Researcher: The target is a DUF2442 domain-containing protein, with this sequence: MYPSVIKVTAETDYQIVVEFDNKESGILDLKPYLTVGVFRKLADPAVFNTVKVSFDTVEWANGVDLDPEFIYDKCIKKQSGQRLEGGVSLS

The starting antibody Fv, numbered sequentially along each chain, is: VH: QVQLVQSGAEVKKPGASVKVSCKASGYTLTKSLMHWVRQAPGQGLEWMGRIEFDNGETKYAPRLQDRVTMTRDTSTSTVYMELSSLRSEDTAVYYCARDGRRRNEFYWGQGTTVTVSS VL: DVVMTQSPLSLPVTLGQPASISCKSSQSLDNPLVYSGLHWFQQRPGQSPRRLIYKYSKRASGVPDRFSGSGSGTDFTLKISRVEAEDVGVYYCMQLVLLPFTFGQGTRLEIK

This is the structural model for those sequences.
């Protein structure tokens, strides 16, 4: 069974930072999906920034949610000492 | 087995309030979304709202949001729905439903008949 | 609000024959990434509803394989491959994609 999301933060450029109950964390880039179905509604930053943890996943204020398996499978995981903002590992 | 047991039938006058309870048996309600749905006599189903059990966060149908309040009691695994300023058109069977999400479970209570008459 | 429209509203069926129920939404419900999606419920006479289908086409636990769901966009279908006497009741589609969540008006299935 995939880990549950326990924390989410909206970041710039349609990314979300997520933390899982297995102590992993990562970044999910949602830009590729903003033209798909009901996900188009998230292209409005005022809507995108409403993301909150709901149960074991995330949900926006309009009711749009994500499959937690998708979040875990597609997010870029952080490792100890790694910087995702273009820094080098272990610094 | 999961059971959702709701409080008994109610008869109310217009203008009164009603509070219906829904208690889980054999399960904890942690990590559950609890929906409330009503069904007027001979009519279809109407979604009233939901409450997230763990944190008490609610979302209400806009038609009802001024009159409905949903709460929960974590110590008794119980959720409540209160509807105020009752009208005759609020006569219905009121259901709670557990949305278990990752368990792919969706269970309904037995229903509570609320009759609003003068 | 997303309006869900079912057809037919009354469905008399001969035992052993197939049945098909349509549910149309007032706007697209496509979201391949969504957790909840579109559900189908059965309400037998005098009983609470029970879930048949979740996430558009996935059969709920304990539901016979003669029930199937399909569809995308605005058009969704529940099929029963061979109707049995126990299938009498009212069938509802429900969208759990956009708040507020909404049901179709129901389809009454009867054995003729």
């Amino acid at each position: 069974m995939y880990p549950s999301v326990i924390k989410v933060t909206a970041e710039t450029d349609y990314q979300i930072v997520v933390e899982f109950d297995n102590k992993e964390s990562g970044i999910l880039d949602l830009k590729p999906y903003l033209t798909v179905g009901v996900f188009r509604k998230l292209a409005d930053p005022a809507v995108f920034n409403t993301v909150k943890v709901s149960f074991d996943t995330v949900e926006w204020a309009n009711g749009v949610d994500l499959d937690p398996e998708f979040i875990y499978d597609k997010c870029i995981k952080k490792q100890s000492g790694q910087r995702l903002e273009g820094g080098v590992s272990l610094s | 087995q999961v059971q959702l047991v709701q409080s008994g039938a109610e008869v109310k006058k217009p203008g009164a309030s009603v509070k219906v309870s829904c208690k889980a048996s054999g399960y904890t309600l942690t990590k559950s979304l609890m929906h409330w749905v009503r069904q007027a006599p001979g009519q279809g189903l109407e979604w009233m709202g939901r409450i997230e059990f763990d944190n008490g966060e609610t979302k209400y149908a806009p038609r009802l949001q001024d009159r409905v309040t949903m709460t929960r009691d974590t110590s008794t695994s119980t959720v409540y729905m209160e509807l105020s300023s009752l009208r005759s058109e609020d006569t219905a069977v009121y259901y709670c439903a557990r949305d278990g999400r990752r368990r792919n479970e969706f269970y309904w209570g037995q229903g509570t008949t609320v009759t609003v008459s003068s | 609000d997303v309006v869900m429209t079912q057809s037919p509203l009354s469905l008399p069926v001969t035992l052993g024959q197939p049945a098909s129920i349509s549910c149309k939404s007032s706007q697209s419900l496509d979201n391949p990434l969504v957790y909840s999606g579109l559900h189908w419920f059965q309400q037998r006479p005098g009983q609470s509803p029970r879930r048949l289908i979740y996430k558009y086409s996935k059969r709920a636990s304990g539901v016979p394989d003669r029930f199937s769901g399909s569809g995308s966009g605005t058009d969704f279908t529940l099929k029963i491959s061979r109707v049995e006497a126990e299938d009498v009741g009212v069938y509802y589609c429900m969208q759990l994609v956009l708040l507020p969540f909404t049901f179709g008006q129901g389809t009454r299935l009867e054995i003729k």

Modeller: The structures and binding effects here, however plausible, are computed rather than measured.

Researcher: Are the light-chain swaps L:Q27R, L:L29S, L:N31F and L:L99F likely to make the binder stickier?

Modeller: No, it is predicted to be far less sticky. In CDR-L1, L:N31 originally rests against target V38 and F39, while L:Q27 and L:L29 only graze the surface. In CDR-L3, L:L99 pairs its backbone with target N62. The variant has no reliable pose, so no single swap can be blamed. The start remains the running best.

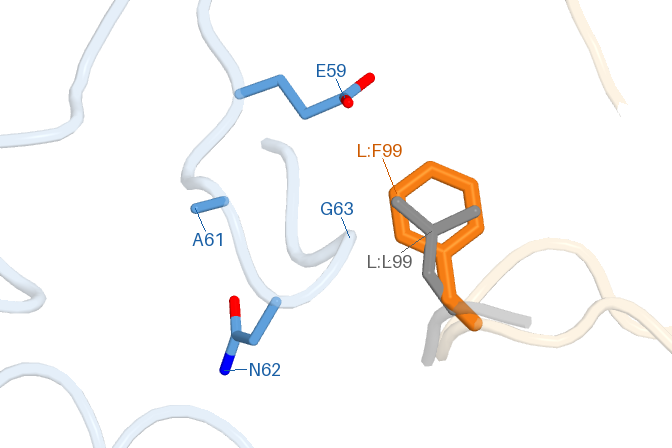
L:L99F near target E59, A61, N62 and G63, with the old side chain gray, the new one orange and target residues blue. Each close-up shows one of several predicted models, with close polar atoms joined by dashes; some don't hold up in repeat predictions, and the text doesn't count them.

Researcher: If L:D30F, L:L33V, L:Y35E and L:S36D were the only differences, would binding remain the same?

Modeller: No, predicted binding falls sharply, and the binder cannot be placed with confidence. These CDR-L1 swaps include acids replacing L:Y35 and L:S36, which hydrogen-bond to target D56 and D65. Charge repulsion is a plausible but unconfirmed cause.

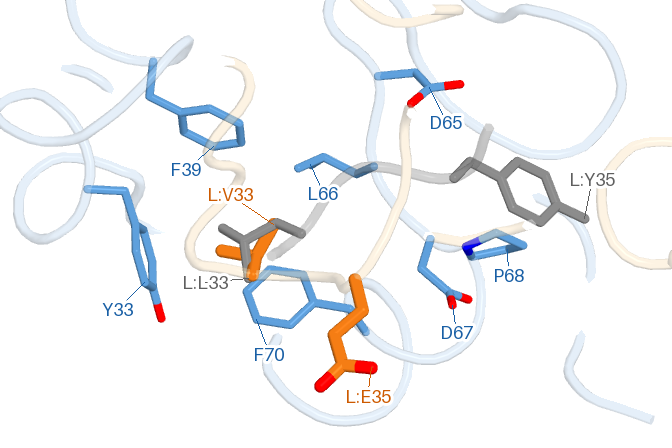
L:L33V and L:Y35E near target Y33, F39, D65, D67 and F70.

Researcher: Does the variant with L:D30L, L:L33I and L:Y35R retain less affinity?

Modeller: No, it is predicted to hold more, and becomes the running best. L:L30 trades a backbone hydrogen bond with target V38 for packing against V36, V38 and F39. L:I33 keeps the leucine's aromatic neighbours. L:R35 replaces tyrosine's hydrogen bond to target D56 with a salt bridge. Matching nonpolar surfaces and opposite charges may both contribute.

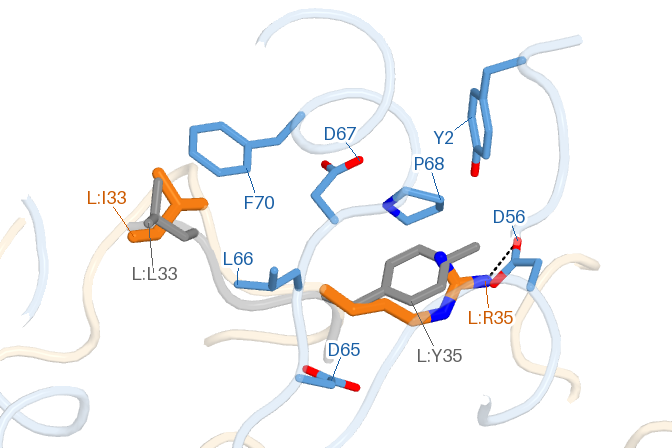
L:Y35R and L:L33I near target D56, D65, D67, P68 and F70.

Researcher: Is reverting with L:I33L harmful or helpful?

Modeller: Neither, by the prediction, so L:I33 stays. Both isomers nestle against target Y33, F39 and F70 and share a backbone hydrogen bond with D67. This aromatic patch seems to accept either shape.

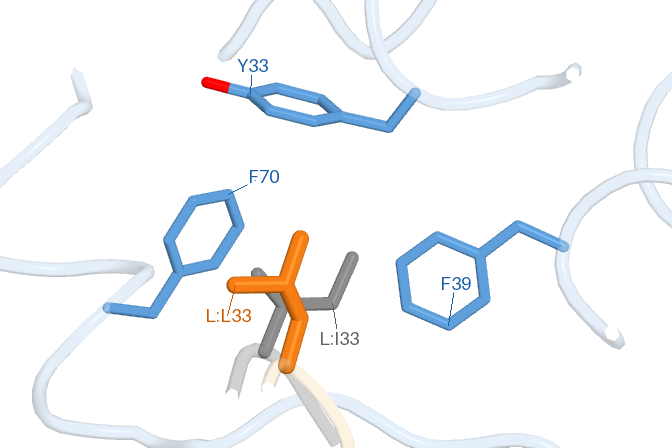
L:I33L beside target Y33, F39 and F70.

Researcher: Is it a worse binder after heavy-chain H:S32I together with L:V97F and L:L99H?

Modeller: Yes, it is modelled to bind far worse. In CDR-L3, L:F97 still touches target V38 but loses the backbone hydrogen bond to V64, and L:H99 loses the one to N62. L:R35 also loses its backbone bond to target D65. In CDR-H1, either residue merely brushes target F55. The rings may displace the light-chain loops, though neither swap is isolated.

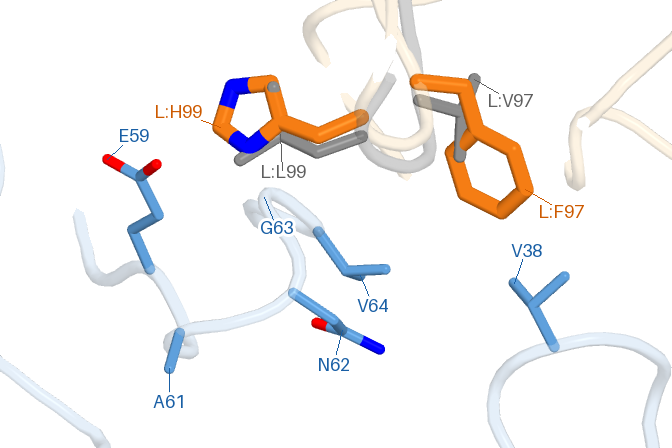
L:L99H and L:V97F near target V38, N62, G63 and V64.

Researcher: Is L:R35G likely to make the binder stickier?

Modeller: No, it is expected to be much less sticky. Glycine keeps the backbone hydrogen bond to target D65 but gives up the D56 salt bridge and the packing against D65 and P68. New bonds from L:S36 to target D65 do not compensate. The side chain appears important, and glycine may also loosen the loop.

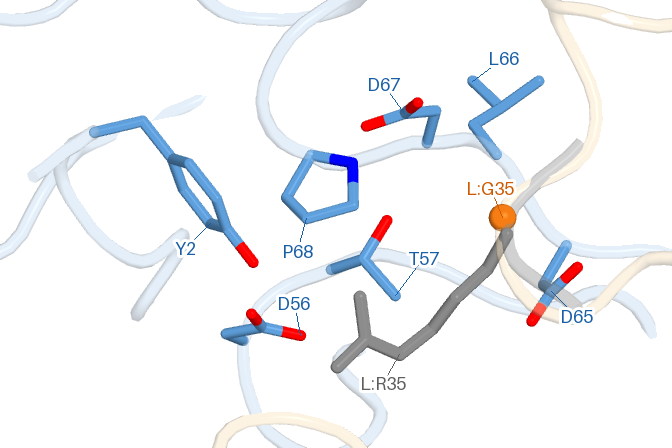
L:R35G near target D56, D65, D67 and P68.

Researcher: If L:L99W were the only difference from the running best, would binding remain the same?

Modeller: Yes, predicted binding is about the same, and leucine stays. Tryptophan makes no lasting contact, giving up the backbone bond to target N62 and packing against N62 and G63. Meanwhile H:R101 shifts from target D65 toward M1, Y2 and S4. The leucine's contacts may be dispensable, or offset by this rearrangement.

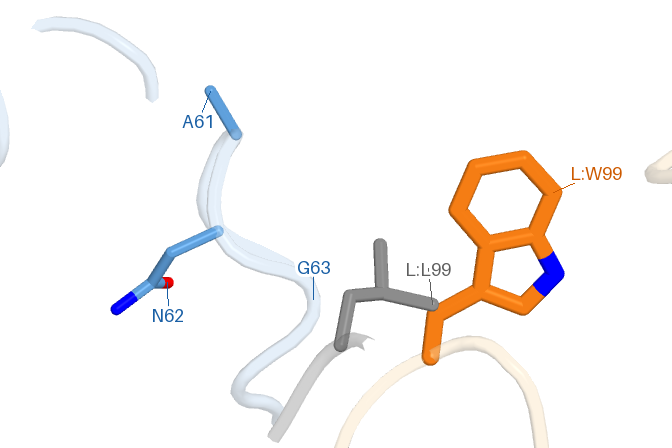
L:L99W beside target A61, N62 and G63.

Researcher: Does the variant with H:E52A, L:Q27R, L:L30P and L:V97L retain less affinity?

Modeller: Yes, its computed affinity is far lower. In CDR-H2, alanine hardly reaches target F55, which H:E52 lies against. L:R27 exchanges contact with target V38 for a place near the like-charged R40. L:P30 and L:L97 keep the earlier contacts, though proline could strain CDR-L1. Lost packing, repulsion and strain are all candidates.

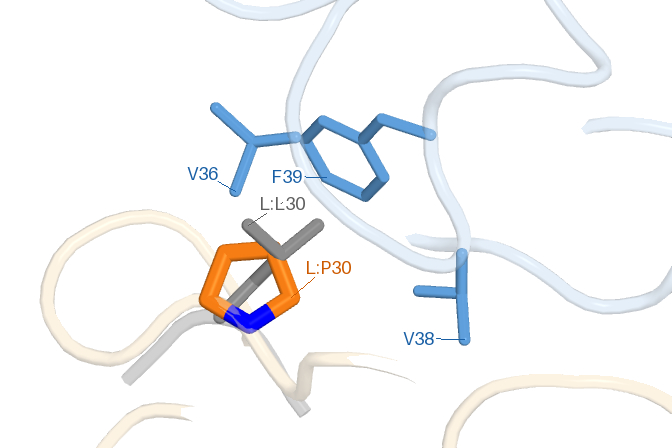
L:L30P beside target V36, V38 and F39.

Researcher: Is the step combining H:S32F, H:R101W, L:V34K and L:V97Q harmful or helpful?

Modeller: Very harmful, the prediction says. It replaces the CDR-H3 arginine that bridges to target D65, the valines against target F39 and V38, and a serine that hardly touches the target. No dependable pose emerges, so there are no new contacts to explain the loss.

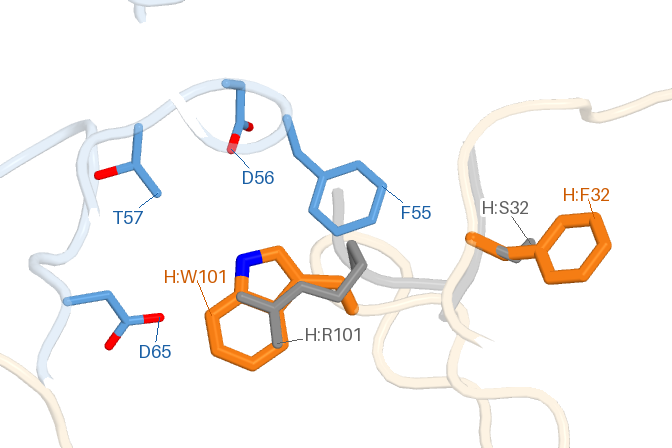
H:R101W and H:S32F near target F55, D56, T57 and D65.

Researcher: Is it a worse binder after H:E52W, L:L98R and L:L99H?

Modeller: Yes, it is predicted to bind much worse. H:W52 still meets target F55, L:H99 keeps the leucine's contacts this time, and L:R98 touches target V38 and V64 instead of V38 and N62. These contacts don't explain the drop. One possibility is that a positive charge is unwelcome near target K41, which L:L98 touches in the starting design.

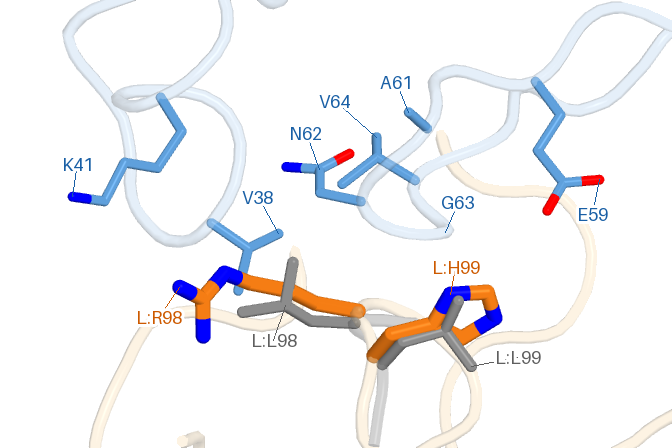
L:L98R and L:L99H near target V38, K41, N62 and V64.

Researcher: Are H:K31R, L:R35G and L:L98I likely to make it stickier?

Modeller: No, it is modelled as far less sticky. In CDR-H1, H:R31 gains packing against target F55, but L:G35 loses the D56 salt bridge and D65 backbone bond, and L:I98 loses touch with N62. Since L:R35G alone causes a large predicted loss, it could account for this one.

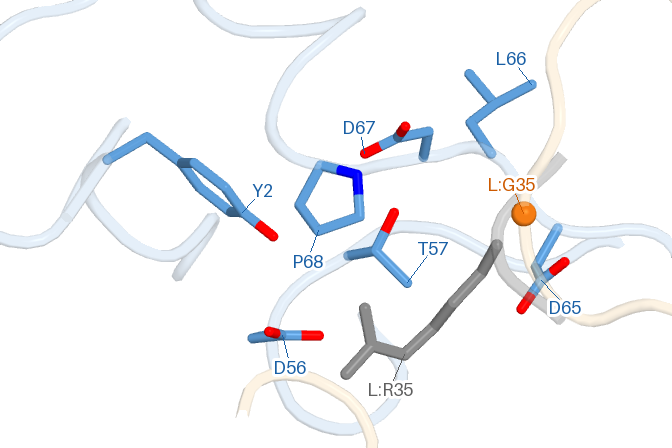
L:R35G near target D56, D65, L66 and D67.

Researcher: If L:L98E were the only difference, would binding remain the same?

Modeller: No, it is predicted to increase, making this the running best. Glutamate keeps the leucine's packing against target V38, reaches V64, forms a salt bridge with K41 and hydrogen-bonds to N62. L:L30 loses contact with target V38. The site seems to suit a carbon stem ending in a negative charge.

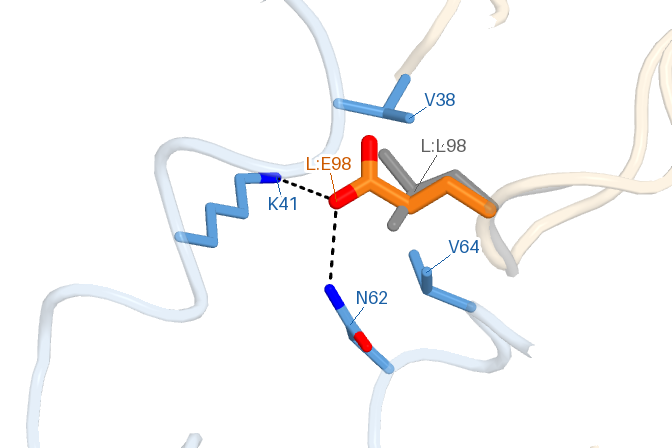
L:L98E among target V38, K41, N62 and V64.

Researcher: Does the H:E52D variant retain less affinity?

Modeller: No, its computed affinity is about the same, and H:E52 stays. Both acids lean on target F55, so the shorter one apparently reaches well enough. L:L30 regains contact with target V38 without evident benefit.

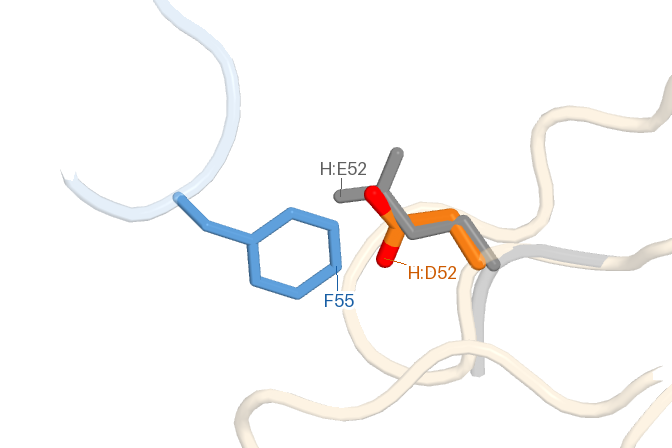
H:E52D beside target F55.

Researcher: Is the step with H:K31D, H:R101K, L:P32E and L:F101Y harmful or helpful?

Modeller: Helpful, according to the prediction, and all four join the running best. H:K101 stays against target F55 but lacks arginine's bridge to D65. H:D31, L:E32 and L:Y101 only skim target F55, D67 and G63 respectively, and their predecessors make little contact either. H:R102 gains packing and a hydrogen bond at target F55, while losing its D56 bridge and its bond to Y2. These mixed changes don't clearly explain the gain.

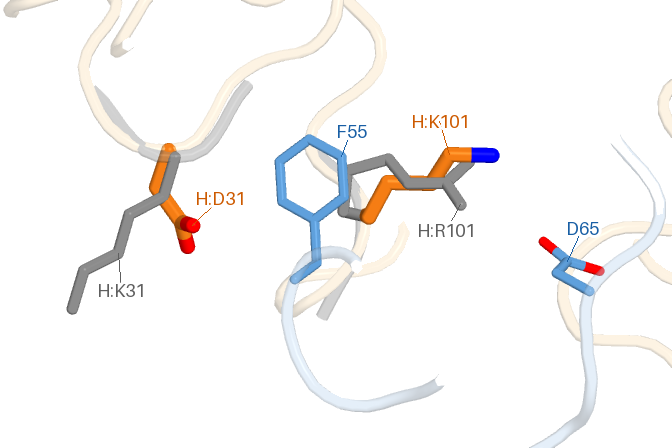
H:R101K and H:K31D near target F55 and D65.

Researcher: Is it a worse binder after L:Q27H, L:V34K and L:E98Y?

Modeller: Yes, it is expected to bind far worse. L:K34 keeps contact with target F39 and adds a salt bridge to D65, but L:Y98 forfeits the K41 bridge and N62 hydrogen bond, and L:H27 leaves G37. Backbone pairings with target V38, V64 and N62 also disappear, suggesting that both light-chain loops sit less well.

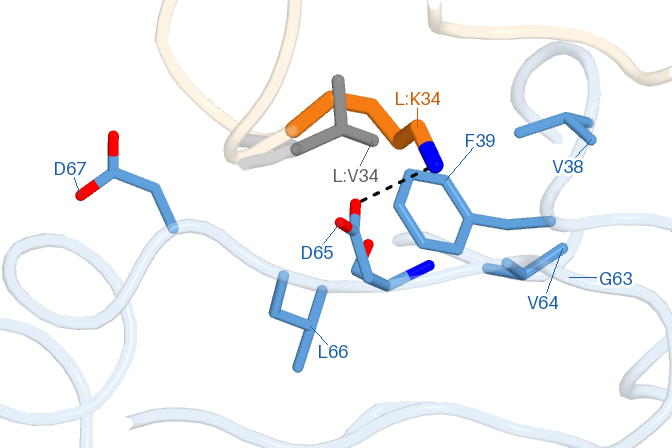
L:V34K near target V38, F39, V64 and D65.

Researcher: Which design is best overall?

Modeller: The one carrying H:K31D, H:R101K, L:D30L, L:P32E, L:L33I, L:Y35R, L:L98E and L:F101Y. It is predicted to bind far better than the start, with a confidently modelled interface. Its sequence is: VH: QVQLVQSGAEVKKPGASVKVSCKASGYTLTDSLMHWVRQAPGQGLEWMGRIEFDNGETKYAPRLQDRVTMTRDTSTSTVYMELSSLRSEDTAVYYCARDGKRRNEFYWGQGTTVTVSS VL: DVVMTQSPLSLPVTLGQPASISCKSSQSLLNEIVRSGLHWFQQRPGQSPRRLIYKYSKRASGVPDRFSGSGSGTDFTLKISRVEAEDVGVYYCMQLVELPYTFGQGTRLEIK

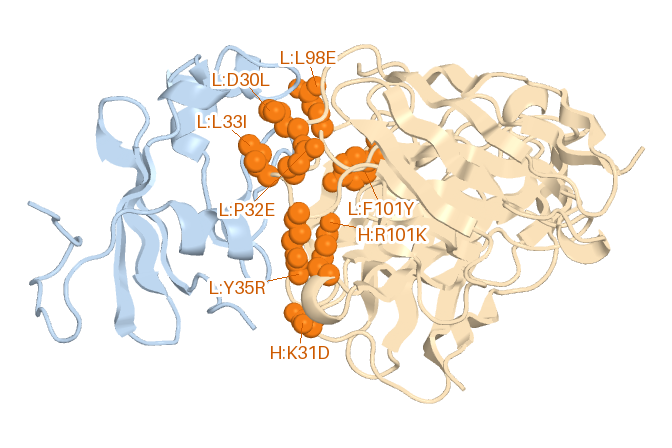
The whole final complex, with the target pale blue, the binder pale orange and side chains that differ from the start as orange spheres.

Researcher: What does this target want from a binder?

Modeller: The predictions favor nonpolar packing flanked by complementary charges, chiefly from CDR-L1 and CDR-L3. Single swaps best support L:R35 against target D56 and L:E98 against target K41. Leucine or isoleucine at L:33 suits target Y33, F39 and F70. L:L30, L:V34 and L:V97 cover target V36, V38 and F39, though their individual worth is untested.

On the heavy chain, either acid serves at H:52, which joins H:L33, H:K101 and H:R102 around target F55. Salt bridges link H:R50, H:E57 and L:K55 to target E59, K52 and D67 respectively.

The predictions argue clearly against glycine at L:35. Less certainly, because those swaps come in groups, they disfavor acids at L:35 and L:36, arginine at L:27 or L:98, and changes that break several of the light chain's backbone hydrogen bonds to the target at once.